# Reading a nanobody interface on an Idiomarinaceae regulator

The surface this nanobody covers is a mix of helix and loop on a putative transcriptional regulator from Idiomarinaceae. It offers acidic side chains, exposed backbone groups and some hydrophobic patches, with arginines nearby. The binding changes described here, like the structures behind them, are a computational model's predictions rather than experimental observations.

Target sequence: MQNAISICKAFGDETRMQIMLMLFSAEELCVCELTAALDLSQPKISRHINILRGANLVESERRGQWMFYRIASSAPAWVDALLQSEQTQFGPALMRANERLSGMASRPSCC

Starting nanobody (VHH): QVQLVESGGGLVRTGGSLRLSCAASGSLYDYKALKWYRQAPGLQREWIATIYLDRKNRYASSVEGRFTGSRENEETVYLYLNNLEPEDTAVYYCEVFDLEVFQSYWGQGTQVTVSS

Numbering runs sequentially along each chain, without an antibody numbering scheme. Every change is in the binder, and each candidate is compared with the baseline, meaning the best design so far.

At the start, the binder's CDR1 faces the target's Phe24, Glu27 and Glu28, while CDR2 reaches the stretch from Arg70 to Asp80. CDR3 lies against the target's Met22, Ser25, Ala26, Asn98 and Leu101. The framework takes part too, with binder Tyr37, Arg45 and Trp47 meeting target Gln84.

## p.Arg55His and p.Tyr59Gly

This pair of CDR2 changes ranks worse than the starting design. In the baseline, binder Arg55 lies against target Arg70, despite their shared charge, and hydrogen bonds to the backbone of target Ile71. Binder Tyr59 only grazes target Ala77.

The candidate cannot be placed reliably, so its contacts are unknown. Histidine may be too short to reach that backbone, and glycine may loosen the binder locally.

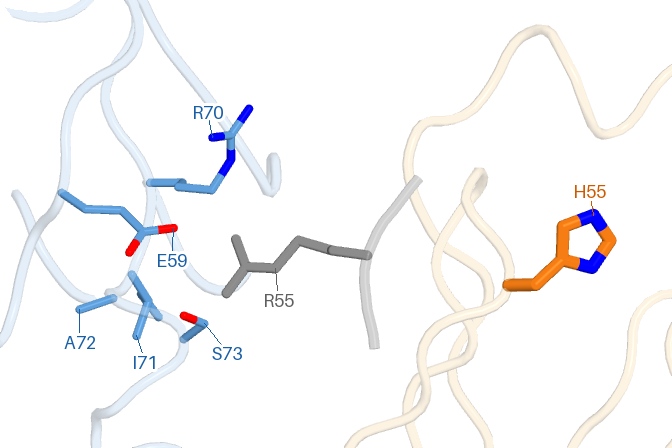
The p.Arg55His change laid onto the earlier pose near target Arg70 and Ile71, with the old side chain gray, the new one orange and target residues blue. Only one of the repeated predictions is pictured each time, with dashes for its possible hydrogen bonds; the description keeps to bonds found in a majority of the models.

## p.Lys32Ile and p.Lys35Asp

With these CDR1 changes, the modelled interaction gets much weaker. Binder Lys32 normally forms a salt bridge with target Glu28, while Lys35 pairs with target Glu27 and hydrogen bonds to the backbone of target Phe24.

No dependable pose emerges. Removing both positive charges and adding a negative one beside an acidic loop is a plausible cause, though the two effects cannot be separated.

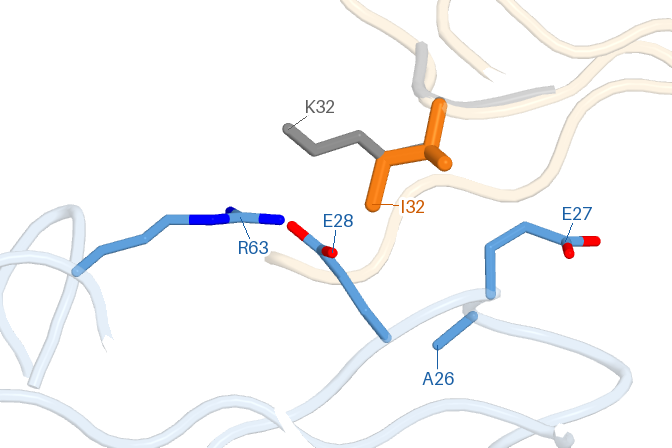
The p.Lys32Ile change laid onto the earlier pose beside target Glu27, Glu28 and Arg63.

## p.Tyr52Pro and p.Phe102Tyr

The candidate ranks worse, and the binder shifts on the target. Pro52 in CDR2 has no consistent contact, where tyrosine brushed target Glu27. In CDR3, Phe102 rested against the target's Met22, Asn98 and Leu101, but Tyr102 sits by its Gln87, Gly91, Leu94 and Met95.

Binder Tyr37 gains a hydrogen bond to target Gln84, but Lys32 loses its salt bridge with target Glu28. Either proline's backbone constraint or the added hydroxyl could drive the move.

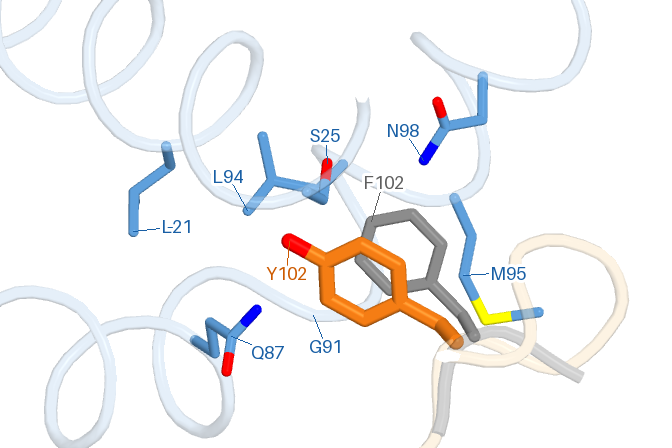
The p.Phe102Tyr change near target Gln87, Gly91, Leu94 and Met95, with the old binder laid onto the new pose.

## p.Lys32His and p.Thr50His

Introducing these two histidines makes the modelled interaction far weaker, and the model finds no convincing placement. Histidine is shorter than lysine and mostly neutral, so it probably replaces the salt bridge from binder Lys32 to target Glu28 poorly. In CDR2, Thr50 only just reaches target Glu27, and a ring there might crowd the interface.

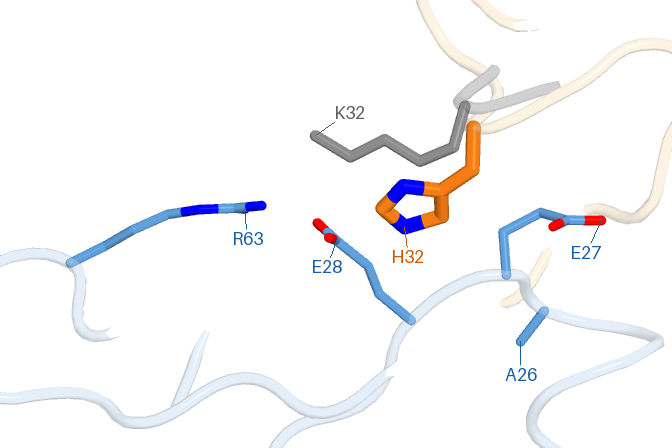
The p.Lys32His change laid onto the earlier pose near target Ala26, Glu27 and Glu28.

## p.Arg58Tyr and p.Leu99Phe

This candidate ranks far worse. Binder Arg58 in CDR2 hydrogen bonds to the backbone of the target's Ser73, Ala75 and Pro76 and forms a salt bridge with its Asp80. Leu99 in CDR3 uses its own backbone to bond with target Arg107.

The new pose is too uncertain to read. Tyrosine has neither arginine's charge nor its fan of hydrogen bond donors, which makes it a likely culprit, although Phe99 may contribute.

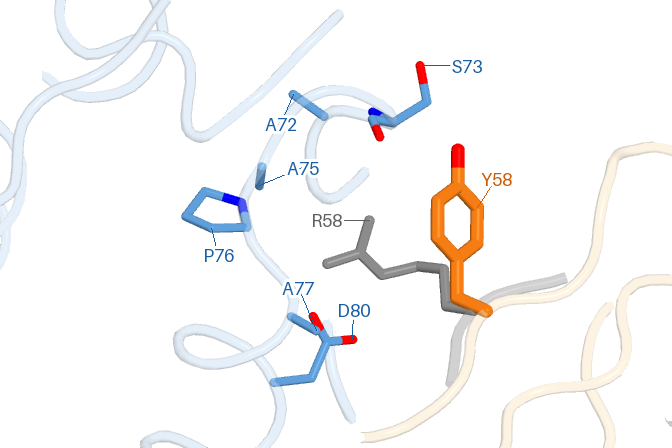
The p.Arg58Tyr change laid onto the earlier pose near target Ser73, Ala75, Pro76 and Asp80.

## p.Ala33Tyr and p.Tyr52Thr

The modelled interaction weakens sharply with this pair. Binder Ala33 in CDR1 sits against target Glu27, which Tyr52 touches lightly. With no trustworthy pose, the explanation is tentative: tyrosine may not fit where a methyl group did, and threonine may be too short to reach the glutamate.

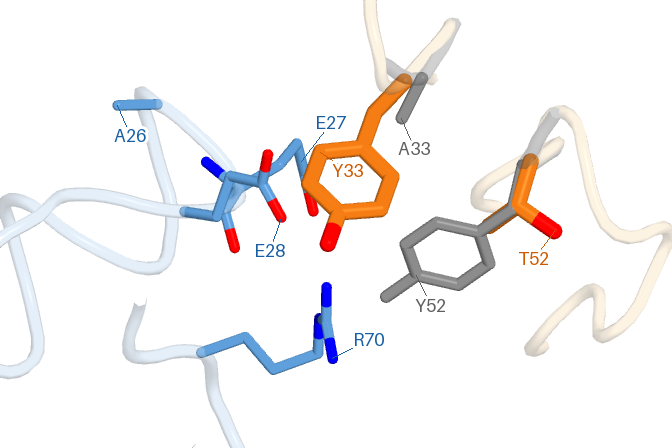
The p.Ala33Tyr and p.Tyr52Thr changes laid onto the earlier pose around target Glu27, Glu28 and Arg70.

## p.Leu53Gly and p.Phe97Tyr

These changes rank far better, and both enter the baseline. In CDR3, Tyr97 keeps phenylalanine's contact with the target's Ser25 and Ala26 and adds a hydrogen bond to its Asn98. The hydroxyl seems to find a polar partner without disturbing the ring's fit.

Binder Tyr52 now settles against target Glu27, while Phe102 trades target Met22 for Ser102. Position 53 in CDR2 has no stable contact before or after, but glycine could help indirectly by letting the loop relax.

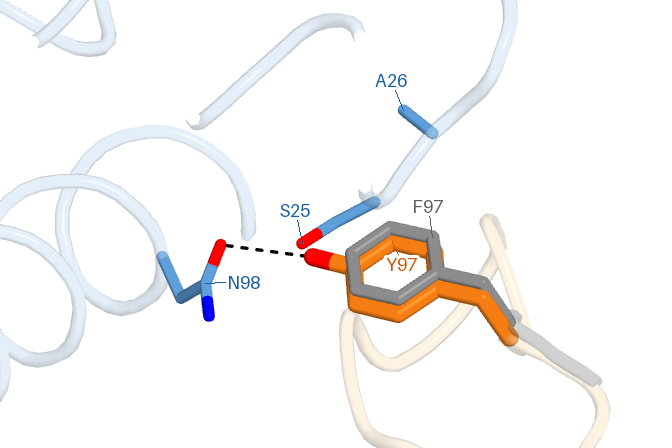
The p.Phe97Tyr change beside target Ser25, Ala26 and Asn98.

## p.Glu100Lys and p.Val101Thr

The modelled interaction gets stronger with these CDR3 changes, so both are carried forward. The contacts do not explain it. Binder position 100 has no lasting partner in either form, and position 101 only skims target Ser102. A more positive loop may suit the acidic surface, but that is conjecture.

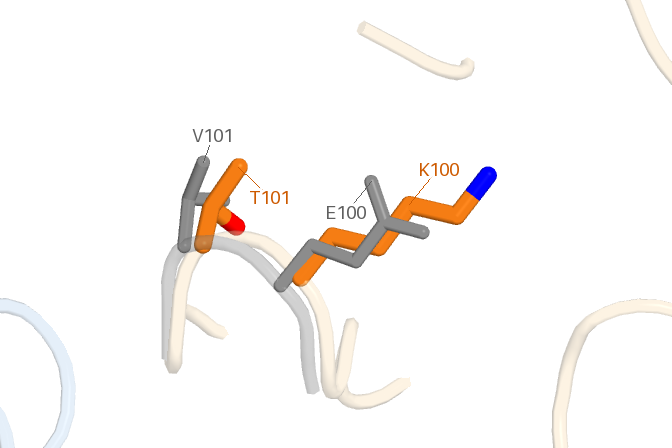
The p.Glu100Lys and p.Val101Thr changes, with no target residue close enough to be drawn.

## p.Ala33Ile and p.Tyr97Phe

Against the updated baseline, this candidate ranks far worse. Binder Phe97 stays on the target's Ser25 and Ala26 but loses Asn98. Ile33 still touches target Glu27, yet that glutamate loses its salt bridge with binder Lys35 and the hydrogen bond it has in this baseline with Tyr52. Binder Asp54 also ends up near it, bringing like charges together.

Extra bulk at position 33 may disrupt the polar contacts around the glutamate, on top of any cost from removing the hydroxyl.

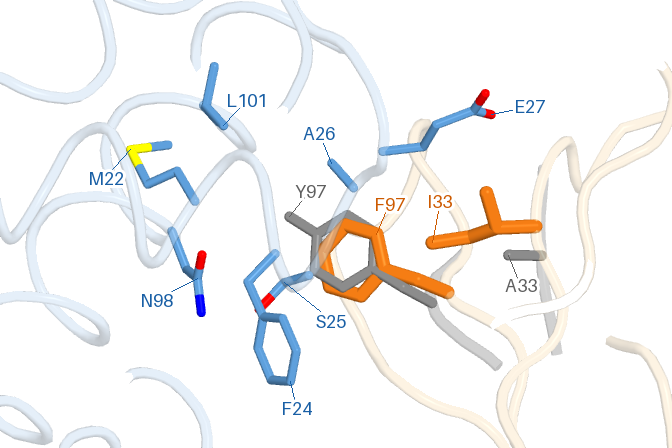
The p.Ala33Ile and p.Tyr97Phe changes near target Ser25, Ala26, Glu27 and Asn98.

## p.Lys35Arg and p.Tyr52Phe

Here the modelled interaction becomes much weaker. Binder Arg35 reproduces lysine's contacts with the target's Phe24 and Glu27, while Phe52 still touches Glu27 but cannot hydrogen bond to it.

The pose shifts as well. Binder Arg55 gains a salt bridge with target Glu28, but Trp47 leaves target Phe24 and Arg45 loses its backbone bond to target Gln84. Even conservative changes can apparently unsettle distant framework contacts.

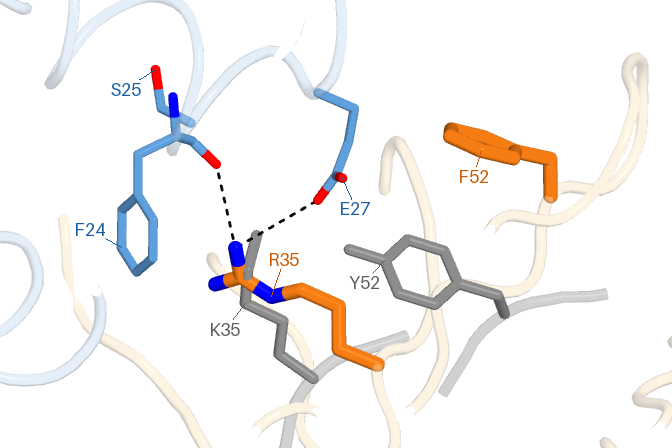
The p.Lys35Arg and p.Tyr52Phe changes beside target Phe24, Ser25 and Glu27.

## p.Ala33Leu and p.Tyr97Phe

This combination ranks far worse than the baseline. Binder Phe97 keeps only target Ser25. Leu33 touches target Glu27, which again loses its polar links to binder Lys35 and Tyr52 and gains Asp54 as a neighbor.

Seeing the same disruption with leucine and isoleucine suggests that position 33 has little room. Both candidates also lack Tyr97, however, so size alone cannot be blamed.

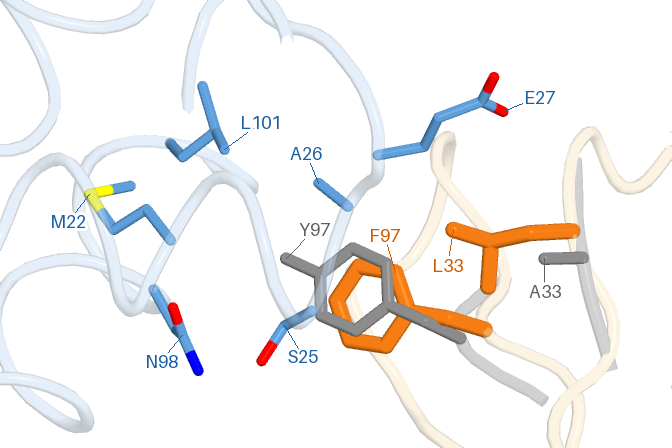
The p.Ala33Leu and p.Tyr97Phe changes near target Ser25, Glu27 and Asn98.

## p.Tyr97Ile and p.Leu99Ile

Placing isoleucine at both CDR3 positions greatly weakens the modelled interaction. Binder Ile97 retains target Ser25 but gives up Ala26 and Asn98. Ile99 keeps the backbone bond to target Arg107 and picks up target Ala26, while binder Tyr52 comes away from target Glu27.

A short, branched side chain probably cannot span the distance that tyrosine covers, and the new contacts evidently do not compensate.

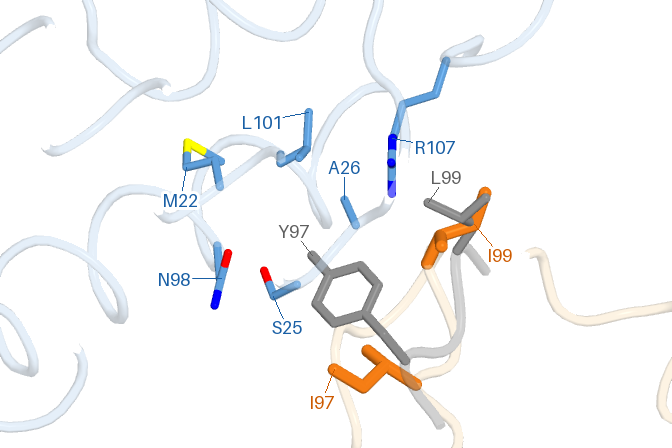
The p.Tyr97Ile and p.Leu99Ile changes near target Ser25, Ala26, Asn98 and Arg107.

## p.Lys35Arg and p.Tyr97Phe

The result is a far worse ranking, with no reliable pose. Binder Phe97 lacks the hydroxyl for target Asn98, and arginine's broad tip may fit less well than lysine's by the target's Phe24 and Glu27. Both Arg35 candidates fare badly, but each also removes a tyrosine hydroxyl, leaving arginine's own cost unknown.

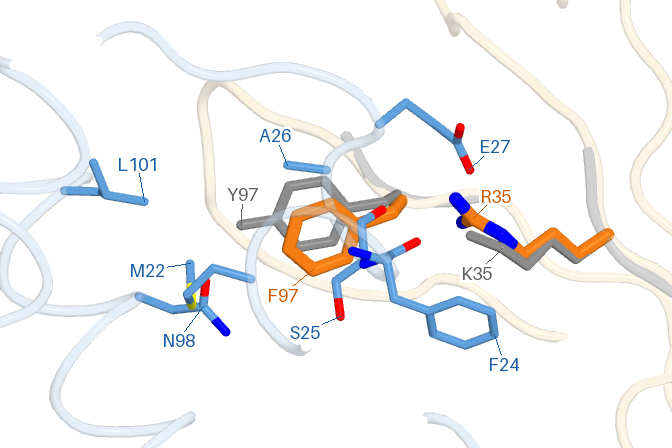
The p.Lys35Arg and p.Tyr97Phe changes laid onto the earlier pose near target Phe24, Glu27 and Asn98.

## p.Lys32Asn and p.Tyr97Phe

The modelled interaction gets weaker for this candidate. Binder Asn32 hydrogen bonds to the backbone of target Ala26 and touches target Glu27, but the salt bridge with Glu28 is gone. Phe97 again loses target Asn98, and Leu99 loses its backbone bond to target Arg107.

Binder Arg55 finds a salt bridge with target Glu27, which may soften these losses.

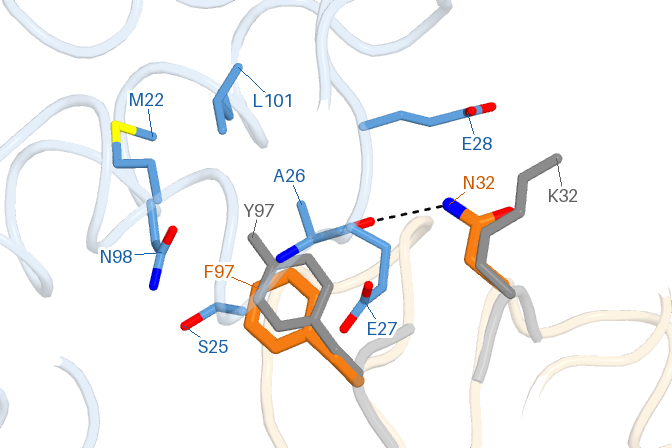
The p.Lys32Asn and p.Tyr97Phe changes near target Ala26, Glu27, Glu28 and Asn98.

## p.Lys32Arg and p.Leu99Phe

This pair ranks worse. Binder Arg32 preserves the salt bridge with target Glu28 and adds hydrogen bonds to the backbone of the target's Ala26 and Glu28. Phe99 makes only glancing contact with target Arg107, without leucine's backbone bond.

The cost may lie at position 99, or arginine may fit less well than its contacts suggest. Extra hydrogen bonds at one site do not guarantee a better ranking.

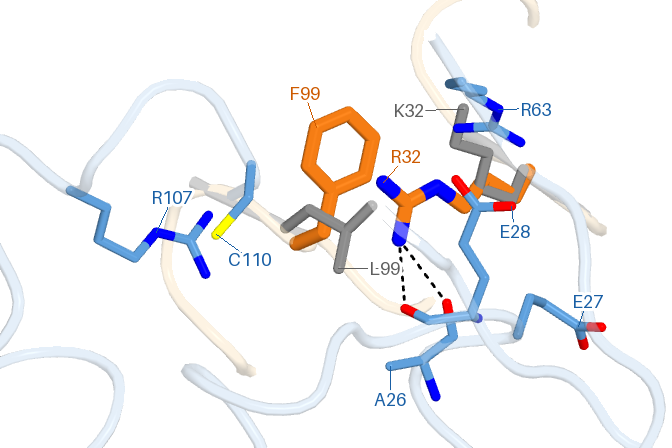
The p.Lys32Arg and p.Leu99Phe changes near target Ala26, Glu28 and Arg107.

## p.Leu99Arg and p.Phe102Trp

Together these CDR3 changes strengthen the modelled interaction, and both join the baseline. Binder Arg99 exchanges the backbone bond to target Arg107 for a salt bridge with target Glu33.

Binder Trp102 keeps the target's Leu101 and Ser102, leaves Asn98 and Arg107, and reaches Leu29 and Glu33. It also hydrogen bonds to the backbone of target Leu101. The larger ring and the new charge pair both look useful, though neither is tested alone.

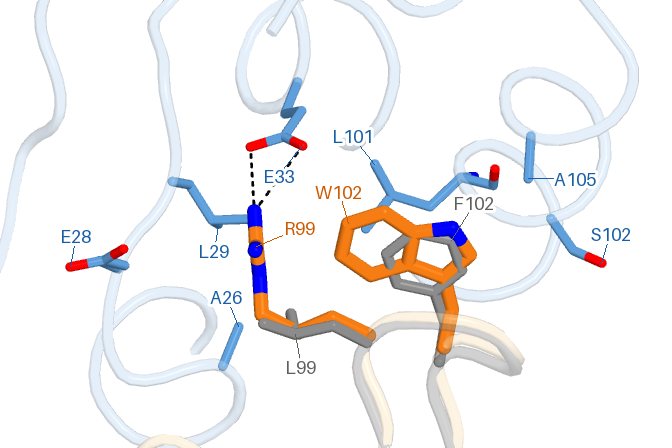
The p.Leu99Arg and p.Phe102Trp changes near target Leu29, Glu33, Leu101 and Ser102.

## p.Tyr52Glu and p.Arg99Leu

The candidate ranks worse than the baseline. Binder Leu99 loses the salt bridge with target Glu33 and only brushes the target's Ala26 and Arg107. Glu52 replaces the hydrogen bond to target Glu27 with a close approach of like charges.

Binder Glu52 and Asp54 both form salt bridges with target Arg70, and Arg55 forms one with target Glu59. These gains apparently do not offset the losses.

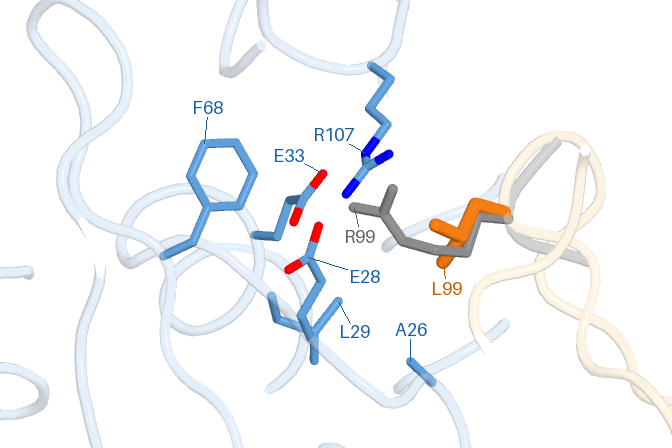
The p.Arg99Leu change near target Ala26, Glu33 and Arg107.

## The resulting design

The best design carries p.Leu53Gly, p.Phe97Tyr, p.Leu99Arg, p.Glu100Lys, p.Val101Thr and p.Phe102Trp. It ranks far better than the start, and its predicted interface is confident.

Final sequence: QVQLVESGGGLVRTGGSLRLSCAASGSLYDYKALKWYRQAPGLQREWIATIYGDRKNRYASSVEGRFTGSRENEETVYLYLNNLEPEDTAVYYCEVYDRKTWQSYWGQGTQVTVSS

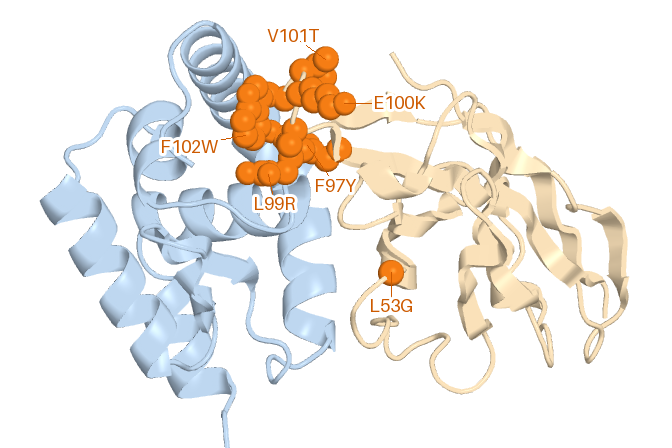
The whole final complex, with the target pale blue, the binder pale orange and side chains that differ from the start as orange spheres.

## What this target wants

Because the changes come in pairs, preferences at single positions remain inferences. Around the target's Phe24, Glu27 and Glu28, the predictions favor binder Lys32 and Lys35, a small residue at 33, and Tyr52 as a hydrogen bond donor. Binder Lys35 retains target Phe24 in the final model, although its salt bridge is no longer evident.

In CDR2, the predictions also favor keeping Arg55 by target Arg70 and Arg58 against the target's loop backbone and Asp80. Framework residues Tyr37, Arg45 and Trp47 cover target Gln84 and its surroundings, though no candidate changes them.

In CDR3, they favor Tyr97 reaching target Asn98, a long positive side chain at 99 for target Glu33, and tryptophan at 102 between the target's Leu29 and Leu101. Binder Gly53, Lys100 and Thr101 come with improvements but have no clear contact role.

The predictions argue against acidic side chains facing target Glu27, extra bulk at binder position 33, and loss of the hydroxyl at 52 or 97. They also give no support for swapping either interface lysine in CDR1 for arginine, even though the charge is the same.